# Redesigning a nanobody against a bacterial PIN domain protein

The target is a bacterial PIN domain-containing protein: MEQKIIDTNIILRFLTKDDESLYRRAVDIFRKAESGEYRLVVKPIVVAEVAFVLESFYKQKRLQIADALKVFLSQKWLKVEERKVLLSLWGSYEDGQHFVDSYLLATAREQKVGLLTFDKQLSKQI

The starting nanobody, numbered sequentially: QVQLVETGGGLVQPGGSLRLSCTASGFIFGEALMTWYRQAPGKQRELVAVIFFGGTSANYTDSVRGRFTISRDNTKNMVYLQMNSLKPEDTAVYYCNVFFGDSWGQGTQVTVSS

Every structure and binding outcome here is a computer prediction, not a measurement.

## 1. Ile28Arg + Phe52Met + Phe53Tyr

In the binder's CDR1, Ile28 grazes target Arg24. In CDR2, Phe52 packs against target Val71, Gln75 and Trp77, and Phe53 against target Phe14, Val27, Phe30 and Arg31.

The predicted outcome, compared with the starting baseline, is a large loss, and the variant is dropped. No reliable pose emerges, so contacts cannot explain it.

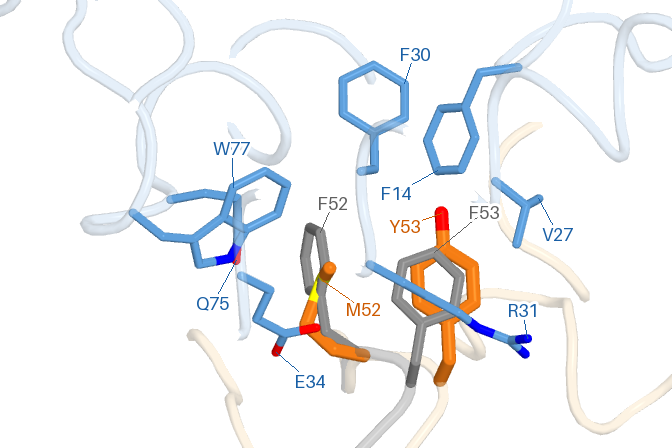
Phe52Met and Phe53Tyr near target Phe14, Phe30 and Trp77, with old side chains gray, new ones orange and target residues blue. In every panel, a dashed line is a polar contact in that particular model; only those that persist from model to model count as bonds in the text.

## 2. Phe52Trp + Gly101Asn

Binder Phe52 lies against target Val71, Gln75 and Trp77, while Gly101 in CDR3 has no steady contact.

With these changes, the complex is predicted to form more readily, making this the new baseline. Trp52 reaches target Phe14 and Phe30 and hydrogen-bonds to Gln75. Its larger ring probably fills this aromatic patch better. Binder Asn101 stays unengaged, though neither change is tested alone.

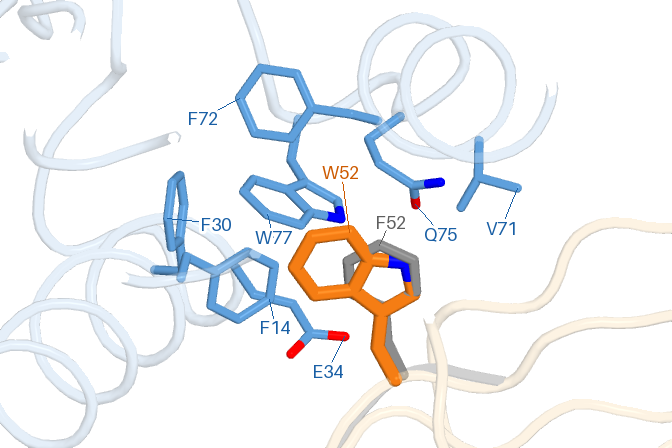
Phe52Trp among target Phe14, Phe30, Gln75 and Trp77.

## 3. Gly30Ser + Gly54Asn + Phe100Leu

Binder Gly30 (CDR1) makes a backbone hydrogen bond to target Arg31, and Gly54 (CDR2) brushes target Glu34. Phe100 (CDR3) covers target Leu15, Leu54, Gln60, Gln64 and Ala68.

Introducing these changes lowers predicted affinity, so the baseline stands. Ser30 and Asn54 behave like the glycines, but Leu100 keeps only target Leu15 and Ala68, suggesting insufficient reach.

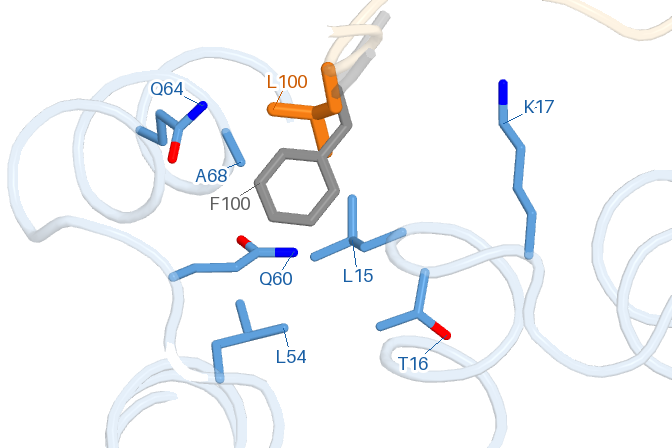
Phe100Leu near target Leu15, Leu54, Gln60 and Ala68.

## 4. Ile28Thr + Glu31Asp

Binder Ile28 skims target Arg24. Glu31 (CDR1) forms a salt bridge with that arginine and touches target Tyr23 and Val27.

Predicted affinity is preserved, and the baseline is unchanged. Thr28 has no steady contact, while Asp31 moves the salt bridge to target Arg31, apparently an even trade.

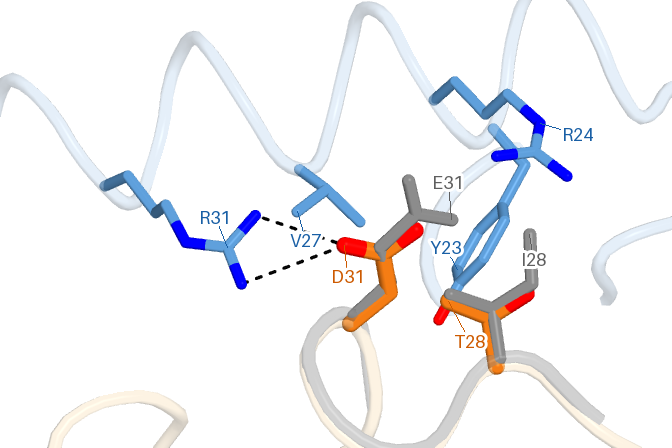
Glu31Asp and Ile28Thr beside target Arg24 and Arg31.

## 5. Leu33Val + Gly54Ser + Thr56Arg

Binder Leu33 (CDR1) rests on target Phe14. Gly54 and Thr56 (CDR2) only brush target Glu34.

The computed outcome is a gain, and this becomes the baseline. Ser54's hydroxyl hydrogen-bonds to target Glu34, a plausible contributor. Val33 loosens its hold on target Phe14, which binder Phe99 now touches, and Arg56 remains peripheral.

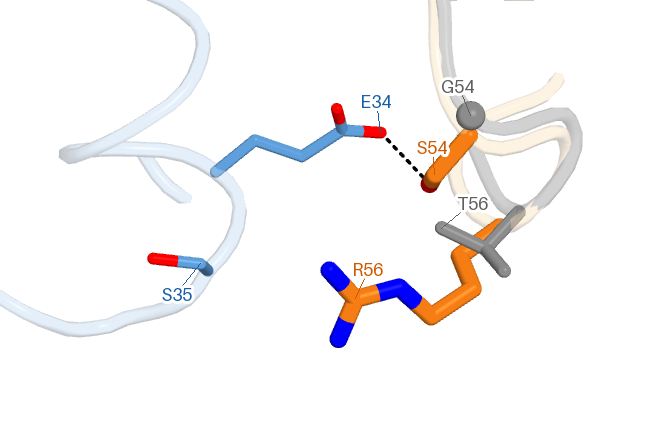
Gly54Ser and Thr56Arg near target Glu34 and Ser35.

## 6. Glu31Asp + Phe99Leu

Binder Glu31 pairs with target Arg24. Phe99 (CDR3) packs against target Phe14, Leu15, Ala68 and Val71, with a backbone hydrogen bond to Lys17.

The modelled complex forms more readily, so both changes join the baseline. Asp31 bridges target Arg24 and Arg31, and Leu99 keeps target Leu15, Ala68 and Val71. Binder Val33 settles onto target Phe14, and framework Tyr37 hydrogen-bonds to target Asp67. The smaller leucine may let the binder seat better, though Asp31 could contribute too.

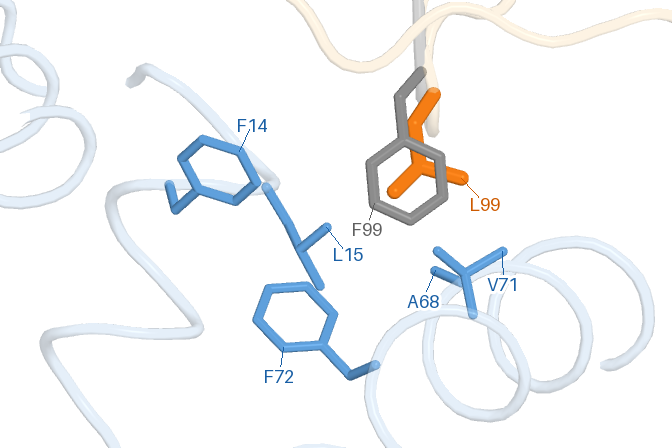
Phe99Leu near target Leu15, Ala68 and Val71.

## 7. Asn59Met + Phe100Leu

Binder Asn59 (CDR2) hydrogen-bonds to target Gln75. Phe100 fills its patch around target Leu15, now with a backbone hydrogen bond to target Gln64.

These changes lower predicted affinity and are discarded. Met59 swaps its hydrogen bond for packing on target Val71 and Ser74. Leu100 loses target Leu54 and the backbone bond. Either could be costly.

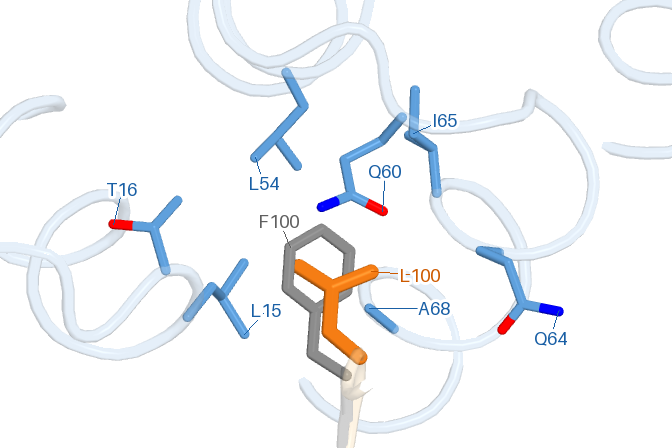
Phe100Leu near target Leu15, Leu54 and Gln64.

## 8. Ser57Gly + Asn59Asp

In CDR2, binder Ser57 hydrogen-bonds to target Glu34 and Trp77, and Asn59 to target Gln75.

Modelled affinity holds steady, and the baseline stays. Asp59 bonds to target Ser74 instead, while the binder backbone at 53, 54 and 57 engages target Glu34, probably compensating for the missing hydroxyl.

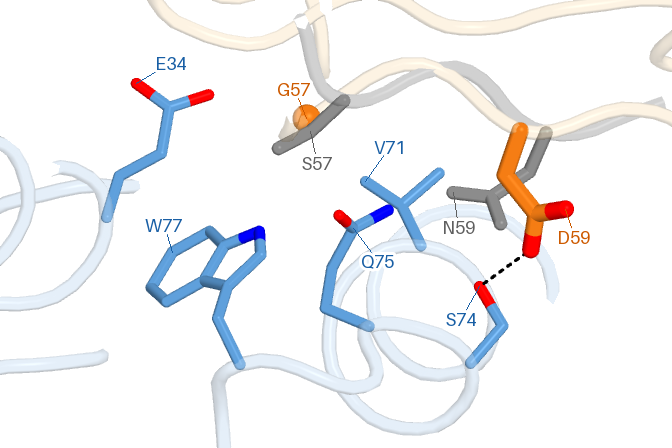
Ser57Gly and Asn59Asp near target Glu34, Ser74 and Gln75.

## 9. Val33Phe + Phe100Thr

Binder Val33 touches target Phe14, and Phe100 spans target Leu15, Leu54, Gln60, Gln64 and Ala68.

The predicted result is a large loss, and neither change is kept. Thr100 holds only target Leu15, likely leaving the patch underfilled. Phe33 gains target Val71 as binder Trp52 loses it.

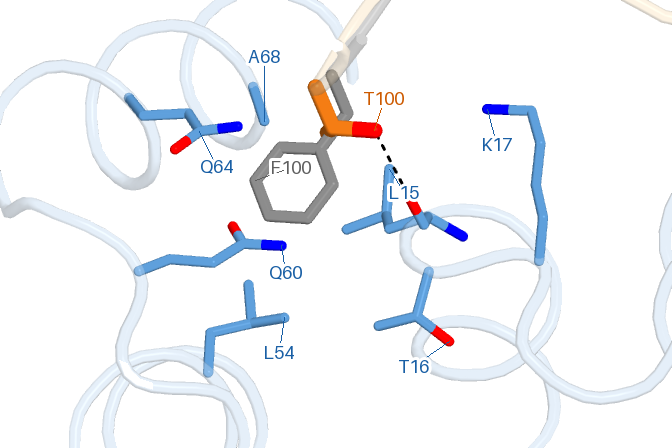
Phe100Thr near target Leu15, Gln60 and Gln64.

## 10. Ile28Thr + Phe100Asn

Binder Ile28 sits at the edge of target Arg24, while Phe100 covers the target's Leu15 patch.

The complex is expected to form about as readily, leaving the baseline in place. Thr28 stays marginal. Asn100 packs on target Leu15 and Ala68 and hydrogen-bonds to Gln60, Gln64 and the Leu15 backbone. These polar contacts seem to substitute for the ring.

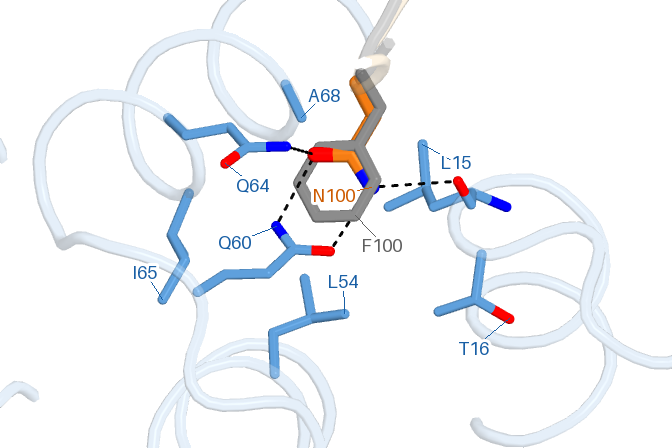
Phe100Asn near target Leu15, Gln60 and Gln64.

## 11. Trp52Tyr + Leu99Ser

Binder Trp52 contacts target Phe14, Phe30, Val71, Phe72, Gln75 and Trp77. Leu99 packs on target Leu15, Ala68 and Val71.

Predicted affinity falls sharply, and the pair is dropped. Tyr52 bonds to the target's Val71 backbone but loses all three phenylalanines, and Ser99 hardly reaches the surface. Both probably sacrifice hydrophobic burial.

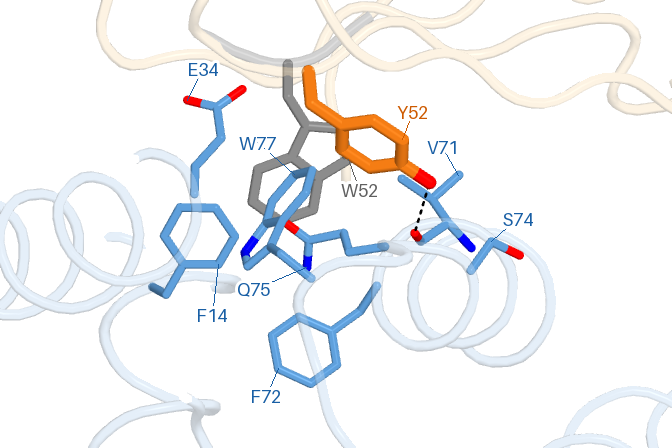
Trp52Tyr near target Phe14, Val71 and Trp77.

## 12. Val33Trp + Ser57His

Binder Val33 meets target Phe14, and Ser57 bonds to target Glu34 and Trp77.

Computed affinity is preserved, so the baseline remains. His57 packs on serine's former partners. Trp33 adds target Val71, Phe72 and Gln75, but binder Trp52 loses target Phe14 and Phe72. The tryptophans seem to compete for one surface.

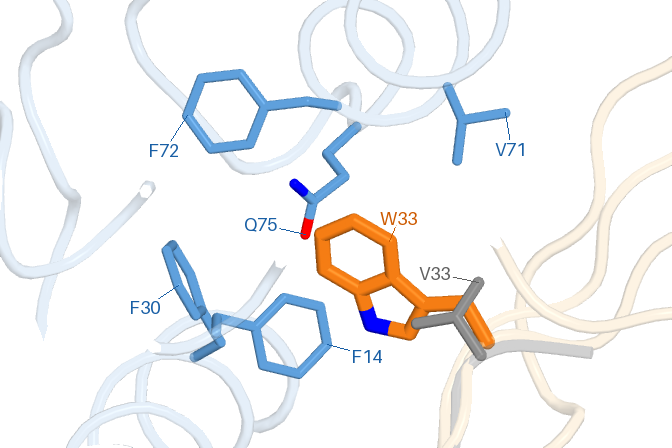
Val33Trp among target Phe14, Val71, Phe72 and Gln75.

## 13. Phe53Asn + Asn59Tyr + Phe100Leu

Binder Phe53 packs on target Phe14, Val27, Phe30 and Arg31. Asn59 bonds to target Gln75, and Phe100 covers the target's Leu15 patch.

The predicted outcome is a loss, and the variant is set aside. Asn53 merely skims target Val27 and Arg31, Tyr59 trades its bond for packing, and Leu100 misses target Leu54 and Gln60. Removing two well-packed rings is a likely cause.

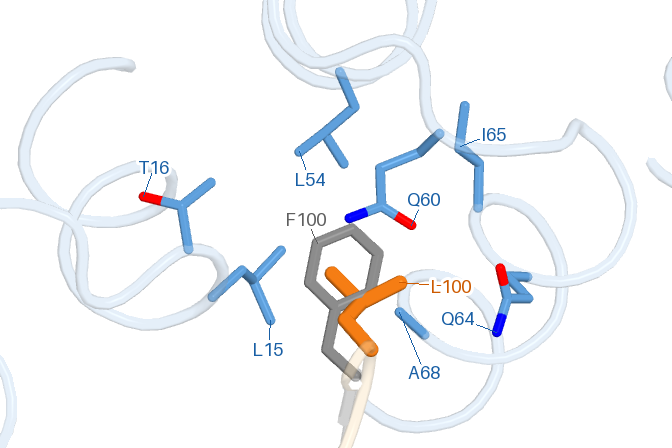
Phe100Leu near target Leu54, Gln60 and Gln64.

## 14. Gly30Ser + Asn101His + Asp102Asn

Binder Gly30 bonds to target Arg31 through its backbone. In CDR3, Asn101 and Asp102 graze target Gln64.

The modelled complex forms as readily as the baseline, which stays. Ser30 keeps the bond and His101 remains marginal. Asn102 hydrogen-bonds to target Gln60 and Gln64, without evident benefit.

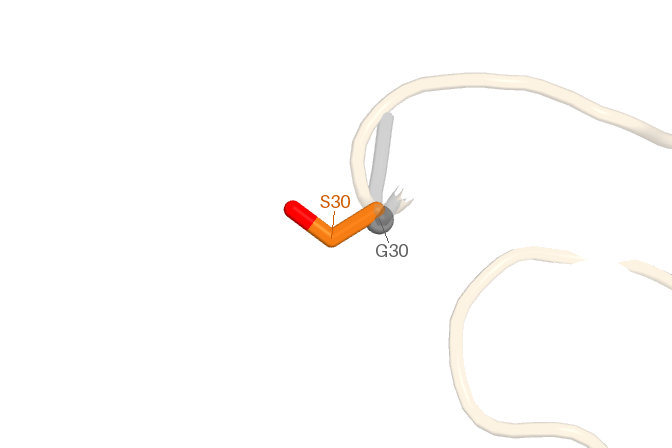
Gly30Ser, with no target residue close enough to draw.

## 15. Asp31Leu + Ser54Trp

Binder Asp31 bridges target Arg24 and Arg31, and Ser54 bonds to target Glu34.

These changes greatly lower predicted affinity and are discarded. Leu31 packs on target Tyr23, Arg24 and Val27, and Trp54 on target Arg31 and Ser35. Packing appears a poor replacement for salt bridges and a hydrogen bond on this charged surface.

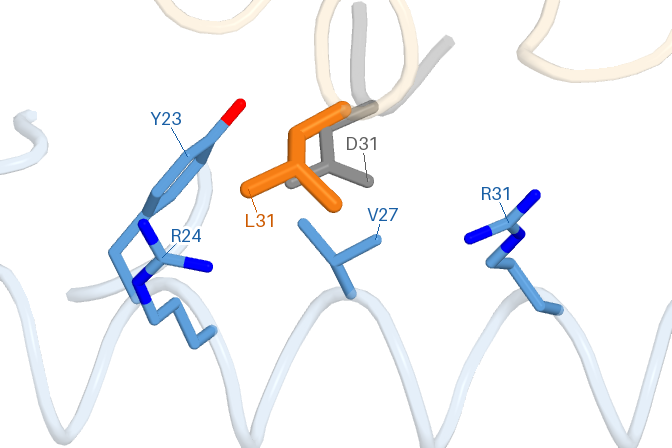
Asp31Leu near target Tyr23, Arg24, Val27 and Arg31.

## 16. Ile28Thr + Asp31Glu + Leu99Glu

Binder Ile28 grazes target Arg24, Asp31 pairs with target Arg24 and Arg31, and Leu99 sits on target Leu15, Ala68 and Val71.

Modelled affinity drops steeply, so the baseline stands. Thr28 changes little, and Glu31 bridges only target Arg24. Glu99 abandons the hydrophobic patch for target Lys17 and Tyr23, and binder Phe100 loses much of its packing. The charge at 99 is the main suspect.

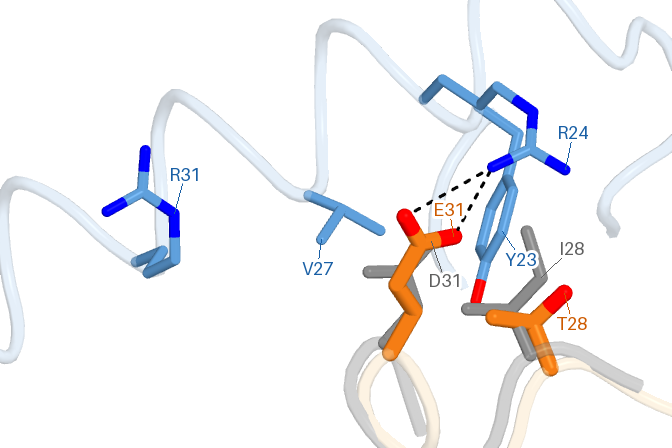
Asp31Glu and Ile28Thr near target Arg24 and Arg31.

## 17. Ile28Thr + Gly30Ser + Arg56Ile

Binder Ile28 skims target Arg24, Gly30's backbone bonds to target Arg31, and Arg56 brushes target Glu34 and Ser35.

The predicted outcome is a wash, and nothing carries forward. Ser30 retains the bond, while Thr28 and Ile56 make no steady contact. These side chains seem to matter little.

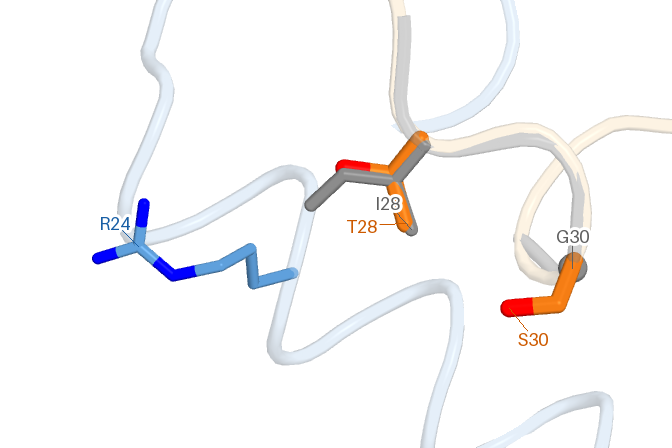
Gly30Ser and Ile28Thr near target Arg24.

## 18. Ile28Val + Gly30Arg

Binder Ile28 lightly touches target Arg24, and Gly30 bonds to target Arg31.

The complex is predicted to form as readily, and the baseline is retained. Val28 stays peripheral. Arg30 brings a like charge near target Arg31 but keeps the backbone bond, which may explain the tolerance.

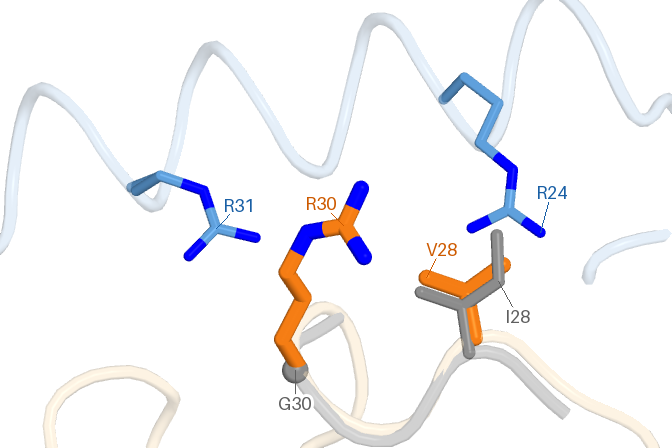
Gly30Arg and Ile28Val near target Arg24 and Arg31.

## 19. Ser57Asp + Val98Tyr + Leu99Met

Binder Ser57 bonds to target Glu34 and Trp77, Val98 (CDR3) grazes target Lys17, and Leu99 packs on target Leu15, Ala68 and Val71.

Predicted affinity falls sharply, and the changes are dropped. Tyr98 packs on target Lys17 and Met99 adds target Phe14, but binder Tyr37 loses target Asp67. Asp57 puts negative charge beside target Glu34, so repulsion may contribute.

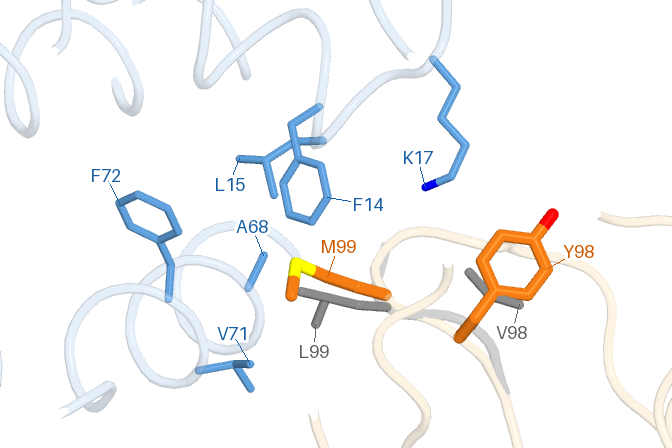
Leu99Met and Val98Tyr near target Phe14, Leu15 and Lys17.

## What this target wants

The best design is variant 6, predicted to bind far better than the start. It carries Glu31Asp + Leu33Val + Phe52Trp + Gly54Ser + Thr56Arg + Phe99Leu + Gly101Asn.

Its sequence: QVQLVETGGGLVQPGGSLRLSCTASGFIFGDAVMTWYRQAPGKQRELVAVIWFSGRSANYTDSVRGRFTISRDNTKNMVYLQMNSLKPEDTAVYYCNVLFNDSWGQGTQVTVSS

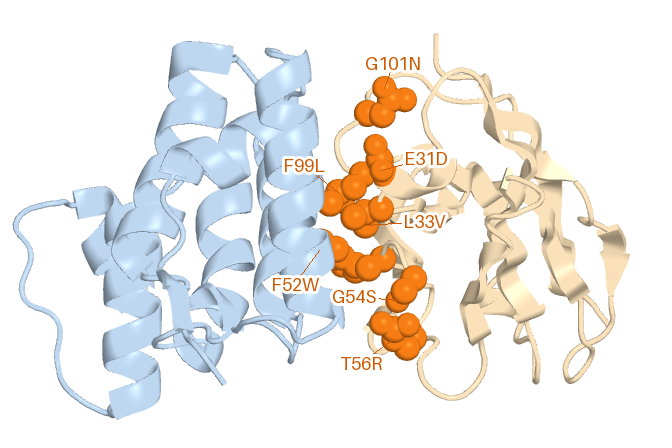
The final complex, with the target pale blue, the binder pale orange and changed side chains as orange spheres.

The predictions favor a hydrophobic center: binder Trp52 and Phe53 against target Phe14 and Phe30, and binder Leu99 against target Leu15, Ala68 and Val71. Binder position 100 suits phenylalanine, or asparagine that bonds to the target's Gln60 and Gln64.

Around that center, they favor an acid at binder position 31 facing target Arg24 and Arg31, and serine at 54 for target Glu34. Binder positions 28, 30 and 56 look permissive.

Since changes came in groups, the warnings are inferences. The predictions argue against smaller side chains at binder positions 52 and 53, serine or glutamate at 99, leucine or threonine at 100, hydrophobic replacements at 31 and 54, and negative charge at 57.